An antibody Fv against an acyl carrier protein

Our starting design was an antibody Fv, modelled against an acidic, largely helical face of the acyl carrier protein from Syntrophus aciditrophicus.

Target sequence: MTLEEKIIEIIVDQLEVTAEECVPEASFINDLGADSLDLAELLLEMEDTFDVEISTEDLKKIRKIQDVIDYLKVRNVTWD

Starting design: VH: QVQLQESGPGLVKPSQTLSLTCSFSGFTGNPENLIFGWIRQPSGKGLEWLAYIIDPDNTFYNPSLKSRLTISKDTSKNQVSLKITSVTAADTAVYFCARIERHSFAYWGQGTLVTVSS VL: DIQMTQSTSSLSASVGDRVTITCRASQRIGNSLAWYQQKPGKAVKLLIYYTSRLQSGVPSRFSGSGSGTDYTLTISSLQQEDFATYFCQQYSNNLFTFGQGTKLEIK

Here is the predicted structure of the unmutated complex.
């Protein structure tokens, strides 16, 4: 499975949404129904799964699906 | 291994402030993103959630106790702290810290007994 | 404020029994429910999160189910090590509320 597919799989599991809802422009809070704890837990799962550190400052910049994808790609994270 | 260890005063007099510390280890990644909570259990009774902290701007408290509680996290020391002001005998309990994952208390410390007595 | 009720405070059972522990929410909580096991002298252990998902390392004889306001923890074949107190906990708002606990004792 691709990096994007793995990211979406995690989001679907953590937020109890459908893969169809996980379009690149979907906002975690406004479109996917996440609260502050959901966001914090999601990003912890991303750190664990992809073996990366996400700074508190960078966390504030992550608001939608594409932001997570871009963040991990800039850090050369791969999945396969 | 995820590890959590509570430290507290053991005995506190009424009207004083109870201060608790939890040392945590066994994590990967950025400790500032770890989420912690405090739970207590009076002898022979159930569990009562007290507070959780995501970061200094995102702290959440049990509404029945909110005016007396302060939770903080110091990642430079790998510690989470809880203060309870103006304690009474009703605050006598075993106090647990826990790491939160998936809105659940995934890993717990062993607890520390605090007795509030004259 | 959401209240969680475990109407049975104590339950007696024998090794090999199928045991069901119930928990009721004062309002709908969806799937936002967890189950915990507490034994004297040991750290509390998460068993089930999100109503039915088994925490890593928990034996498959444990299962959770429910919806709306009524939830159950089931132990399909009780083992000696399963005698403990069991708590439910809701998290459907930014608060956490525990049930009073159900103590499971050897008959």
């Amino acid at each position: 499975m691709t990096l994007e597919e793995k990211i979406i799989e995690i989001i679907v599991d953590q937020l109890e949404v459908t893969a169809e809802e996980c379009v690149p422009e979907a906002s975690f809070i406004n479109d996917l129904g996440a609260d502050s704890l959901d966001l914090a837990e999601l990003l912890l799962e991303m750190e664990d799964t992809f073996d990366v550190e996400i700074s508190t400052e960078d966390l504030k910049k992550i608001r939608k699906i594409q932001d997570v994808i871009d963040y991990l790609k800039v850090r050369n994270v791969t999945w396969d | 291994q995820v590890q959590l260890q509570e430290s507290g005063p053991g005995l506190v007099k009424p009207s004083q402030t109870l201060s608790l510390t939890c040392s945590f280890s066994g994590f990967t990644g950025n400790p500032e993103n770890l989420i912690f909570g405090w739970i207590r259990q009076p002898s022979g009774k159930g569990l009562e959630w007290l507070a959780y902290i995501i970061d200094p701007d995102n702290t959440f408290y049990n509404p029945s106790l909110k005016s007396r509680l302060t939770i903080s996290k110091d990642t430079s020391k790998n510690q989470v702290s809880l203060k309870i002001t103006s304690v009474t005998a009703a605050d006598t309990a075993v106090y647990f810290c826990a790491r939160i994952e998936r809105h659940s208390f995934a890993y717990w410390g062993q607890g520390t007994l605090v007795t509030v007595s004259s | 404020d959401i209240q969680m009720t475990q109407s049975t405070s104590s339950l007696s059972a024998s090794v090999g029994d199928r045991v069901t522990i119930t928990c009721r929410a004062s309002q709908r909580i969806g799937n936002s429910l967890a189950w915990y096991q507490q034994k004297p002298g040991k750290a509390v252990k998460l068993l089930i999160y999100y109503t039915s998902r088994l925490q890593s390392g928990v034996p498959s004889r444990f299962s959770g189910s429910g919806s709306g306001t009524d939830y159950t923890l089931t132990i399909s074949s009780l083992q000696q090590e399963d005698f403990a107190t069991y708590f439910c906990q809701q998290y459907s708002n930014n608060l956490f509320t525990f049930g009073q606990g159900t103590k499971l004792e050897i008959k």

Numbering ran sequentially along each chain, without an antibody scheme. At the centre, heavy-chain Ile35 lay against target Leu37, Ala40, Glu41 and Leu44, with heavy-chain Tyr52, Ile54 and His103 also gathered around target Leu37. Heavy-chain Asn33 hydrogen-bonded to target Glu47, while light-chain Tyr50 and Arg53 reached target Glu16. Every structure and binding effect described here was computed, so treat them as plausible estimates rather than measurements.

1. The first candidate combined heavy-chain p.Glu101Arg in CDR-H3 with light-chain p.Asn94Glu in CDR-L3. It outperformed the start in silico and became the running best. Heavy-chain Glu101 had only grazed target Glu41, whereas arginine formed salt bridges with target Glu45 and Asp48, plausibly a better match for an acidic helix. Light-chain Glu94 gained a hydrogen bond to the backbone of target Ser36 but sat against the like-charged Asp35. The two contributions could not be separated.

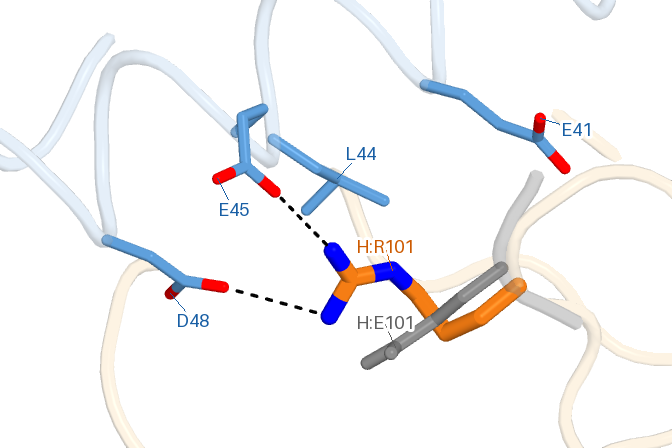
Heavy-chain p.Glu101Arg, with the old side chain in gray, the new one in orange, and target Glu41, Leu44, Glu45 and Asp48 in blue. In every panel, a dashed line is a polar contact in that particular model; only those that persist from model to model count as bonds in the text.

2. Heavy-chain p.Arg101Lys with light-chain p.Tyr50Arg in CDR-L2 left predicted binding about the same, and the running best stood. Lysine kept the positive charge yet lost the salt bridges. The light-chain arginine gave up tyrosine's contact with target Glu16, pairing instead with Asp13 and resting on Gln14. A gain there may have offset the heavy-chain loss.

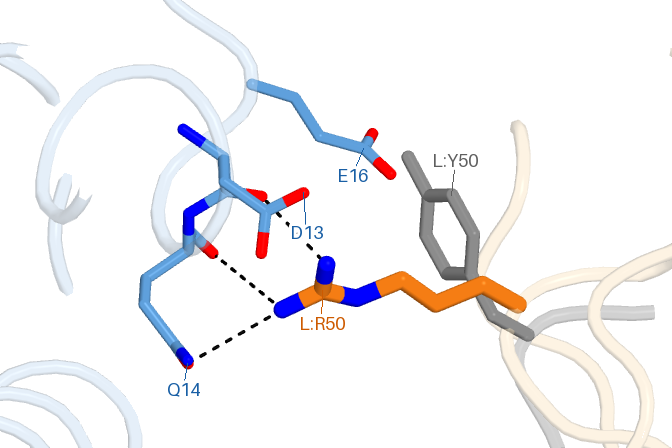
Light-chain p.Tyr50Arg beside target Asp13, Gln14 and Glu16.

3. Heavy-chain p.Gly29Ala in CDR-H1 and p.Phe60Arg in CDR-H2 were predicted to be tolerated, with no clear gain, and were not kept. Alanine's methyl group met target Leu44, while position 60 only brushed target Ser36 with either side chain. Elsewhere, salt bridges were both made and broken, perhaps evening things out.

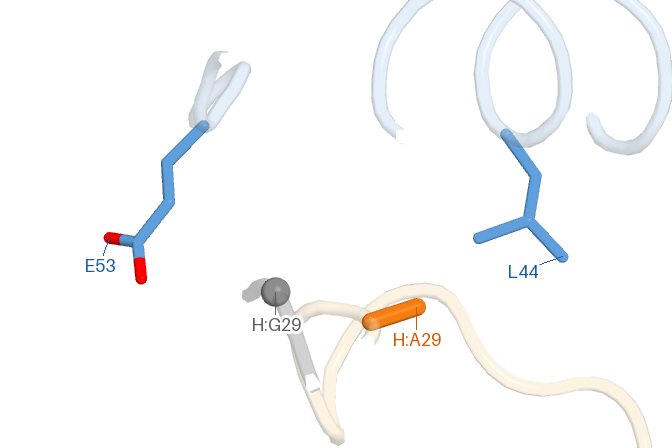
Heavy-chain p.Gly29Ala with target Leu44 and Glu53.

4. Next came heavy-chain p.Gly29Arg and light-chain p.Asn93Gly. The pair was predicted to boost binding, giving a new running best. Where heavy-chain Gly29 had scarcely reached target Glu53, arginine lay along Glu47 and Glu53, bridged to Asp48 and Asp51, and hydrogen-bonded to the Val52 backbone. Light-chain position 93 made no lasting contact either way, so a long cation in this acidic patch was the likelier cause, though it was not tested alone.

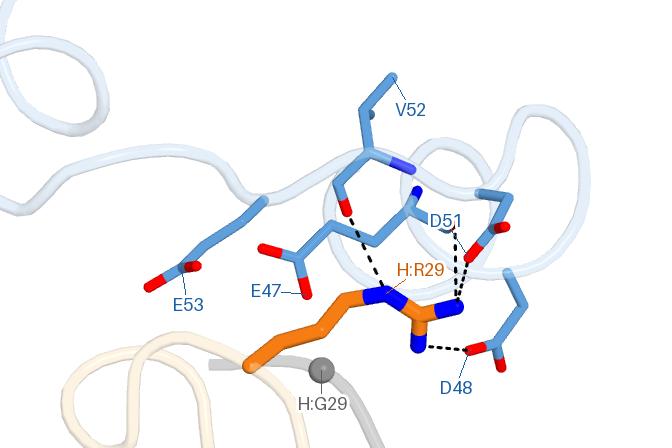
Heavy-chain p.Gly29Arg among target Glu47, Asp48, Asp51, Val52 and Glu53.

5. With heavy-chain p.Thr28His and p.Asn58Lys, predicted binding was weaker than for the running best. Position 28 remained at the fringe of the interface. Lysine lost the hydrogen bond that Asn58 had made to target Ser36, suggesting that a short polar group suited this neutral spot better than a long, charged one.

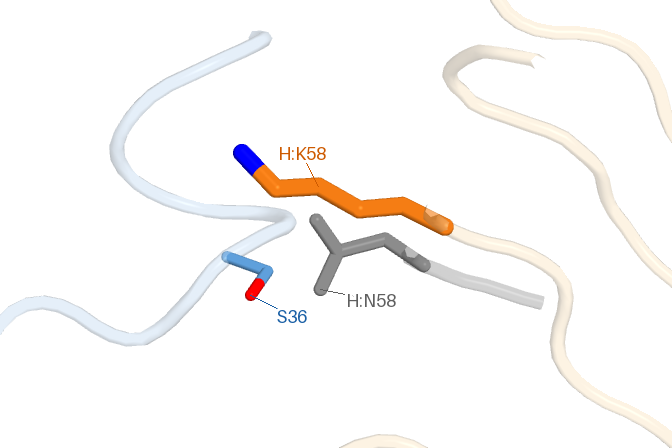
Heavy-chain p.Asn58Lys near target Ser36.

6. The candidate carrying heavy-chain p.Ile35Leu in CDR-H1 and p.Tyr52Val in CDR-H2 underperformed in silico. Isoleucine had spanned target Leu37, Ala40, Glu41 and Leu44, but leucine retained only Ala40. Valine lost tyrosine's contact with target Leu37. Both replacements were hydrophobic, so shape and reach probably mattered on this patch.

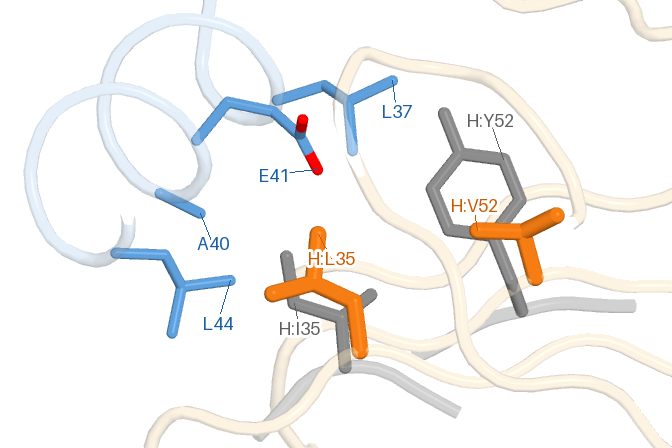
Heavy-chain p.Ile35Leu and p.Tyr52Val with target Leu37, Ala40, Glu41 and Leu44.

7. Heavy-chain p.Ile35Thr together with p.Ile100Val was strongly disfavored by the calculation. No reliable placement on the target emerged, so new contacts could not be read. Ile35 had been central, while Ile100 had only skimmed target Glu41. A smaller, polar threonine may have covered the hydrophobic patch poorly, although the valine could also have contributed.

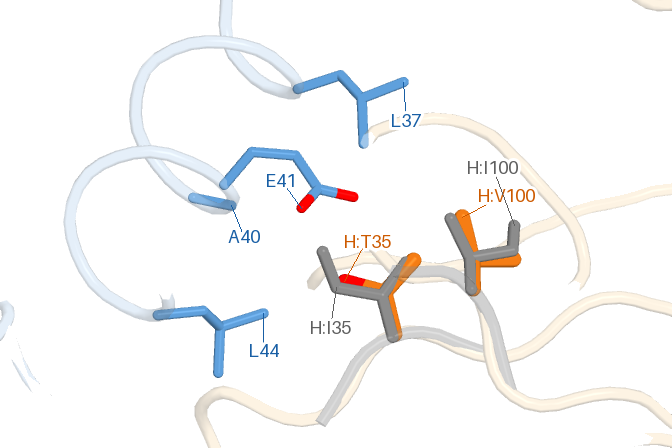
Heavy-chain p.Ile35Thr and p.Ile100Val, overlaid on the earlier design's pose, with target Leu37, Ala40, Glu41 and Leu44.

8. Heavy-chain p.Asn30Ser and the reversion p.Arg101Glu were jointly predicted to diminish binding. Serine lost the hydrogen bonds that Asn30 had made to target Glu53, Ile54 and Thr56. Glutamate surrendered arginine's salt bridges to target Glu41, Glu45 and Asp48, and was presumably repelled by those acids.

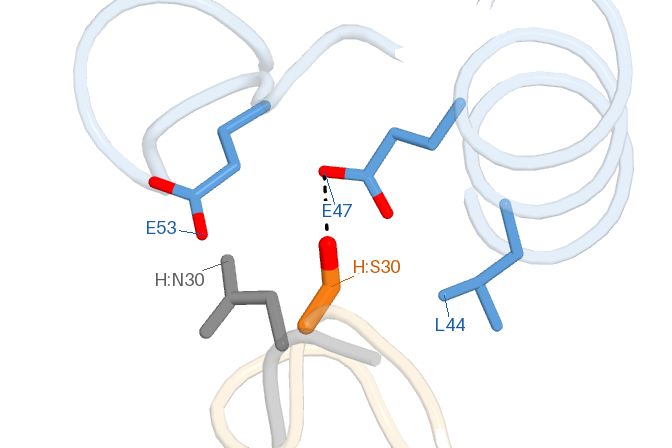
Heavy-chain p.Asn30Ser, with the old binder overlaid on the new pose, near target Leu44, Glu47 and Glu53.

9. Pairing heavy-chain p.Ile54Trp in CDR-H2 with p.Arg101Gln made predicted binding much weaker. Isoleucine had fitted against target Ser36, Leu37 and Ala40; tryptophan kept Ala40 but traded the others for Leu59. Neutral glutamine rested on target Glu41 without arginine's salt bridges. Excess bulk and lost charge may have compounded each other.

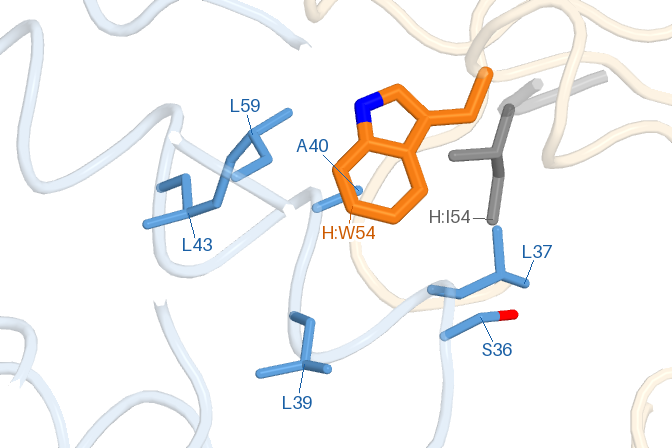
Heavy-chain p.Ile54Trp amid target residues including Ser36, Leu37, Ala40 and Leu59.

10. Heavy-chain p.Asn33His plus p.Arg101Ala underperformed the running best in silico. Histidine leaned on target Leu44, abandoning asparagine's hydrogen bond to Glu47 and its contact with Leu59. Alanine, short and uncharged, could not replace arginine's salt bridges. Either loss could have explained the result.

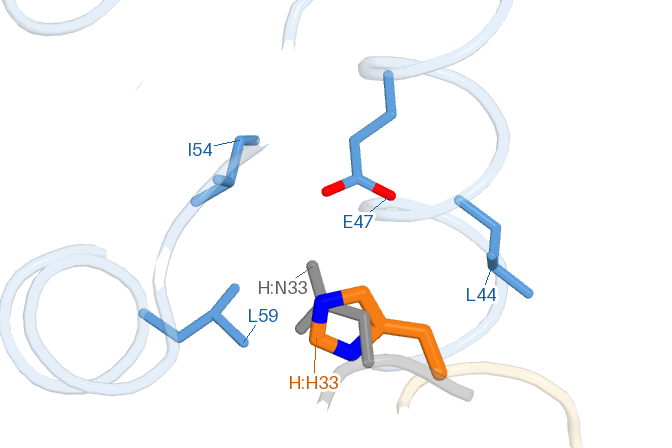
Heavy-chain p.Asn33His with target Leu44, Glu47, Ile54 and Leu59.

11. Heavy-chain p.Asn30Ser was then combined with p.Arg101Ala, a pairing predicted to be damaging. Serine touched target Glu53 without asparagine's hydrogen bonds, and alanine hardly reached target Glu41. Unlike candidate 8, this one added no negative charge, so the decline apparently did not require new repulsion.

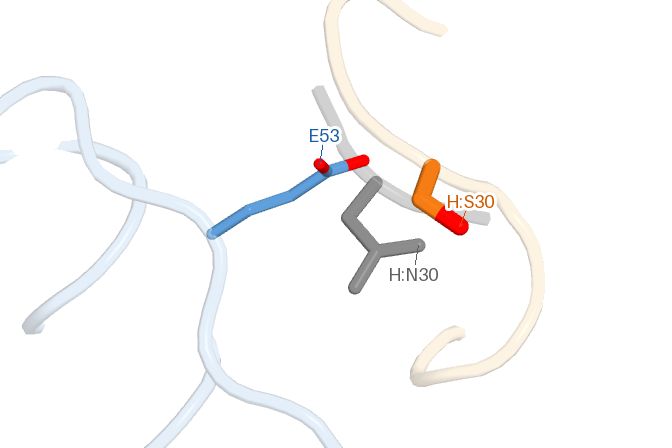
Heavy-chain p.Asn30Ser beside target Glu53, with the old binder superimposed on the new pose.

12. Heavy-chain p.Asn33Ser and p.Arg99His were together predicted to diminish binding sharply. Serine preserved the hydrogen bond to target Glu47 but lost contact with Leu59. Arg99 had only brushed target Leu44, and histidine made no consistent contact. These changes, even with some hydrogen bonds lost elsewhere, did not readily explain so large a drop.

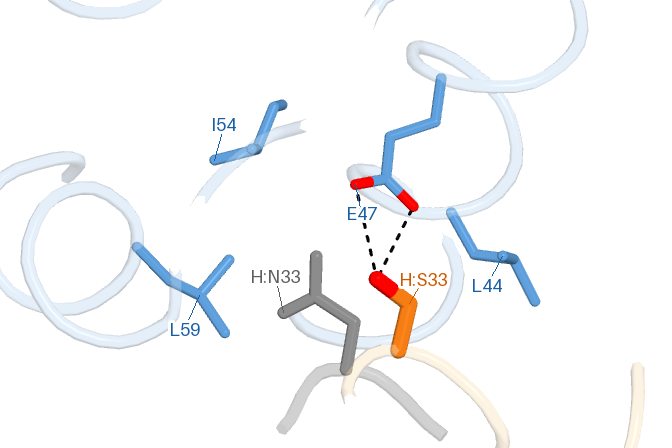
Heavy-chain p.Asn33Ser with target Leu44, Glu47, Ile54 and Leu59.

13. The neighbouring CDR-H3 mutations heavy-chain p.Arg101Glu and p.Arg102Gln were disfavored by the calculation. Position 102 kept its backbone hydrogen bond to target Glu41, which needed no particular side chain. Both arginines' salt bridges disappeared, however, probably leaving the loop poorly matched to the acidic helix.

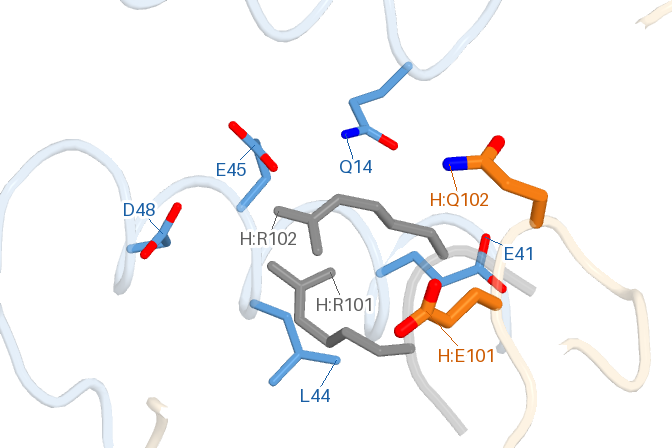
Heavy-chain p.Arg101Glu and p.Arg102Gln with target Gln14, Glu41, Leu44, Glu45 and Asp48.

14. At the same positions, heavy-chain p.Arg101Ala and p.Arg102Ser gave weaker predicted binding than the running best. The backbone bond to target Glu41 again survived, while the salt bridges to Glu41, Glu45 and Asp48 went. Small neutral residues seemed unable to stand in for the long cations.

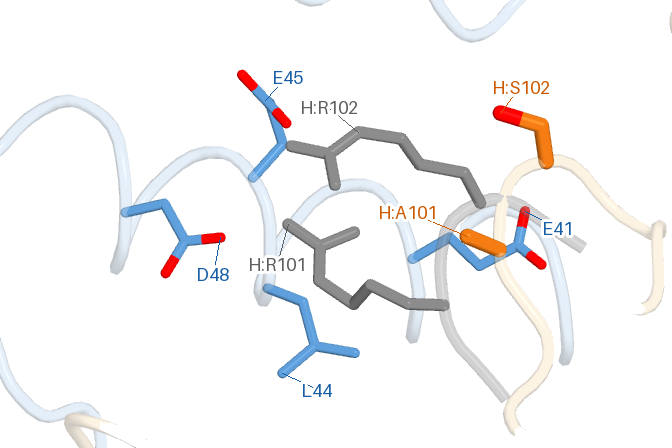
Heavy-chain p.Arg101Ala and p.Arg102Ser with target Glu41, Leu44, Glu45 and Asp48.

15. Heavy-chain p.Leu34Ala in CDR-H1 came with light-chain p.Asn31Arg in CDR-L1. This candidate was strongly favored by the calculation and became the running best. Neither original residue had a stable target contact; alanine still had none, and arginine merely grazed target Glu16. Heavy-chain Asn30 even lost its hydrogen bonds to target Ile54 and Thr56. The contacts did not explain the gain, although altered loop shape or longer-range attraction was conceivable.

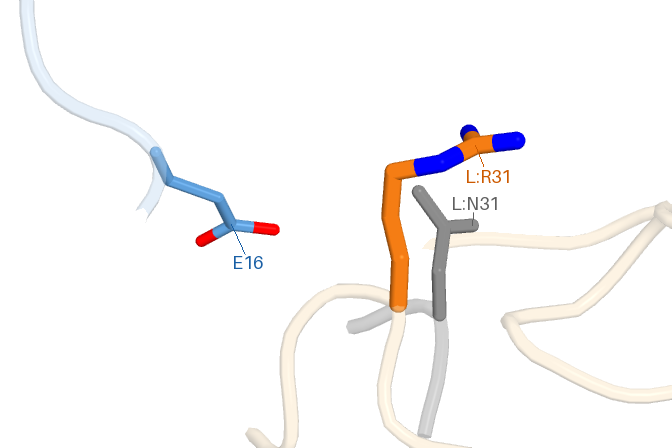
Light-chain p.Asn31Arg near target Glu16.

16. Heavy-chain p.Tyr52Arg with light-chain p.Tyr50Asn underperformed the new running best in silico. Arginine only skimmed target Leu37, where the heavy-chain tyrosine had rested, and asparagine lost the light-chain tyrosine's packing and hydrogen bond with target Glu16. Added positive charge appeared to be no substitute for these aromatic contacts.

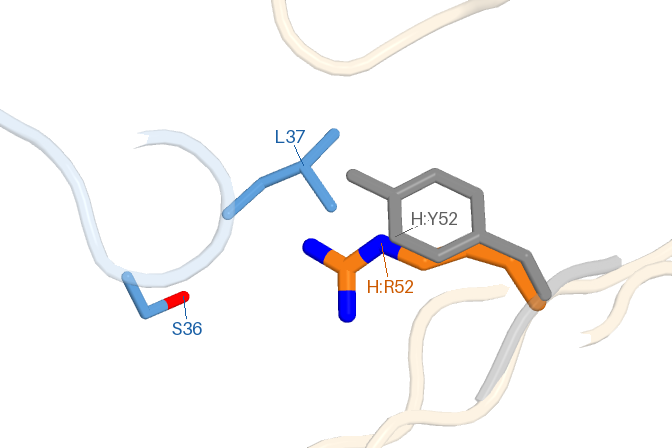
Heavy-chain p.Tyr52Arg beside target Ser36 and Leu37.

The overall best was candidate 15, which far outperformed the start in silico and had a confidently predicted interface. It carried heavy-chain p.Gly29Arg, p.Leu34Ala and p.Glu101Arg, with light-chain p.Asn31Arg, p.Asn93Gly and p.Asn94Glu.

Final design: VH: QVQLQESGPGLVKPSQTLSLTCSFSGFTRNPENAIFGWIRQPSGKGLEWLAYIIDPDNTFYNPSLKSRLTISKDTSKNQVSLKITSVTAADTAVYFCARIRRHSFAYWGQGTLVTVSS VL: DIQMTQSTSSLSASVGDRVTITCRASQRIGRSLAWYQQKPGKAVKLLIYYTSRLQSGVPSRFSGSGSGTDYTLTISSLQQEDFATYFCQQYSGELFTFGQGTKLEIK

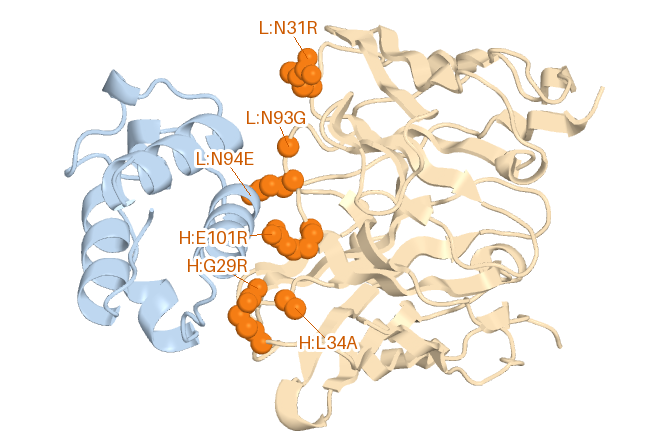
The whole final complex, with the target in pale blue, the binder in pale orange, and side chains that differ from the start as orange spheres.

So what did this target want? The predictions favored a closely fitted hydrophobic centre bordered by positive charge. Heavy-chain Ile35, Tyr52 and Ile54 supplied branched and aromatic side chains around target Leu37 and Ala40, with heavy-chain His103 alongside. Heavy-chain Arg29, Arg101 and Arg102 reached the target's acids from Glu41 to Asp51, and light-chain Arg53 paired with target Asp13. Heavy-chain Asn33 and Asn58 and light-chain Tyr50 added hydrogen bonds. Heavy-chain Ala34 and light-chain Arg31 were favored as a pair despite making little contact.

The calculations argued against reshaping the central isoleucines, placing cations beside target Ser36 and Leu37, putting neutral or acidic residues at heavy-chain position 101, or replacing heavy-chain Asn33 and Arg99 together. Because mutations always came in pairs, each single-position preference remained an inference. On balance, the predictions favored arginines facing the acids, with the snug nonpolar centre left intact.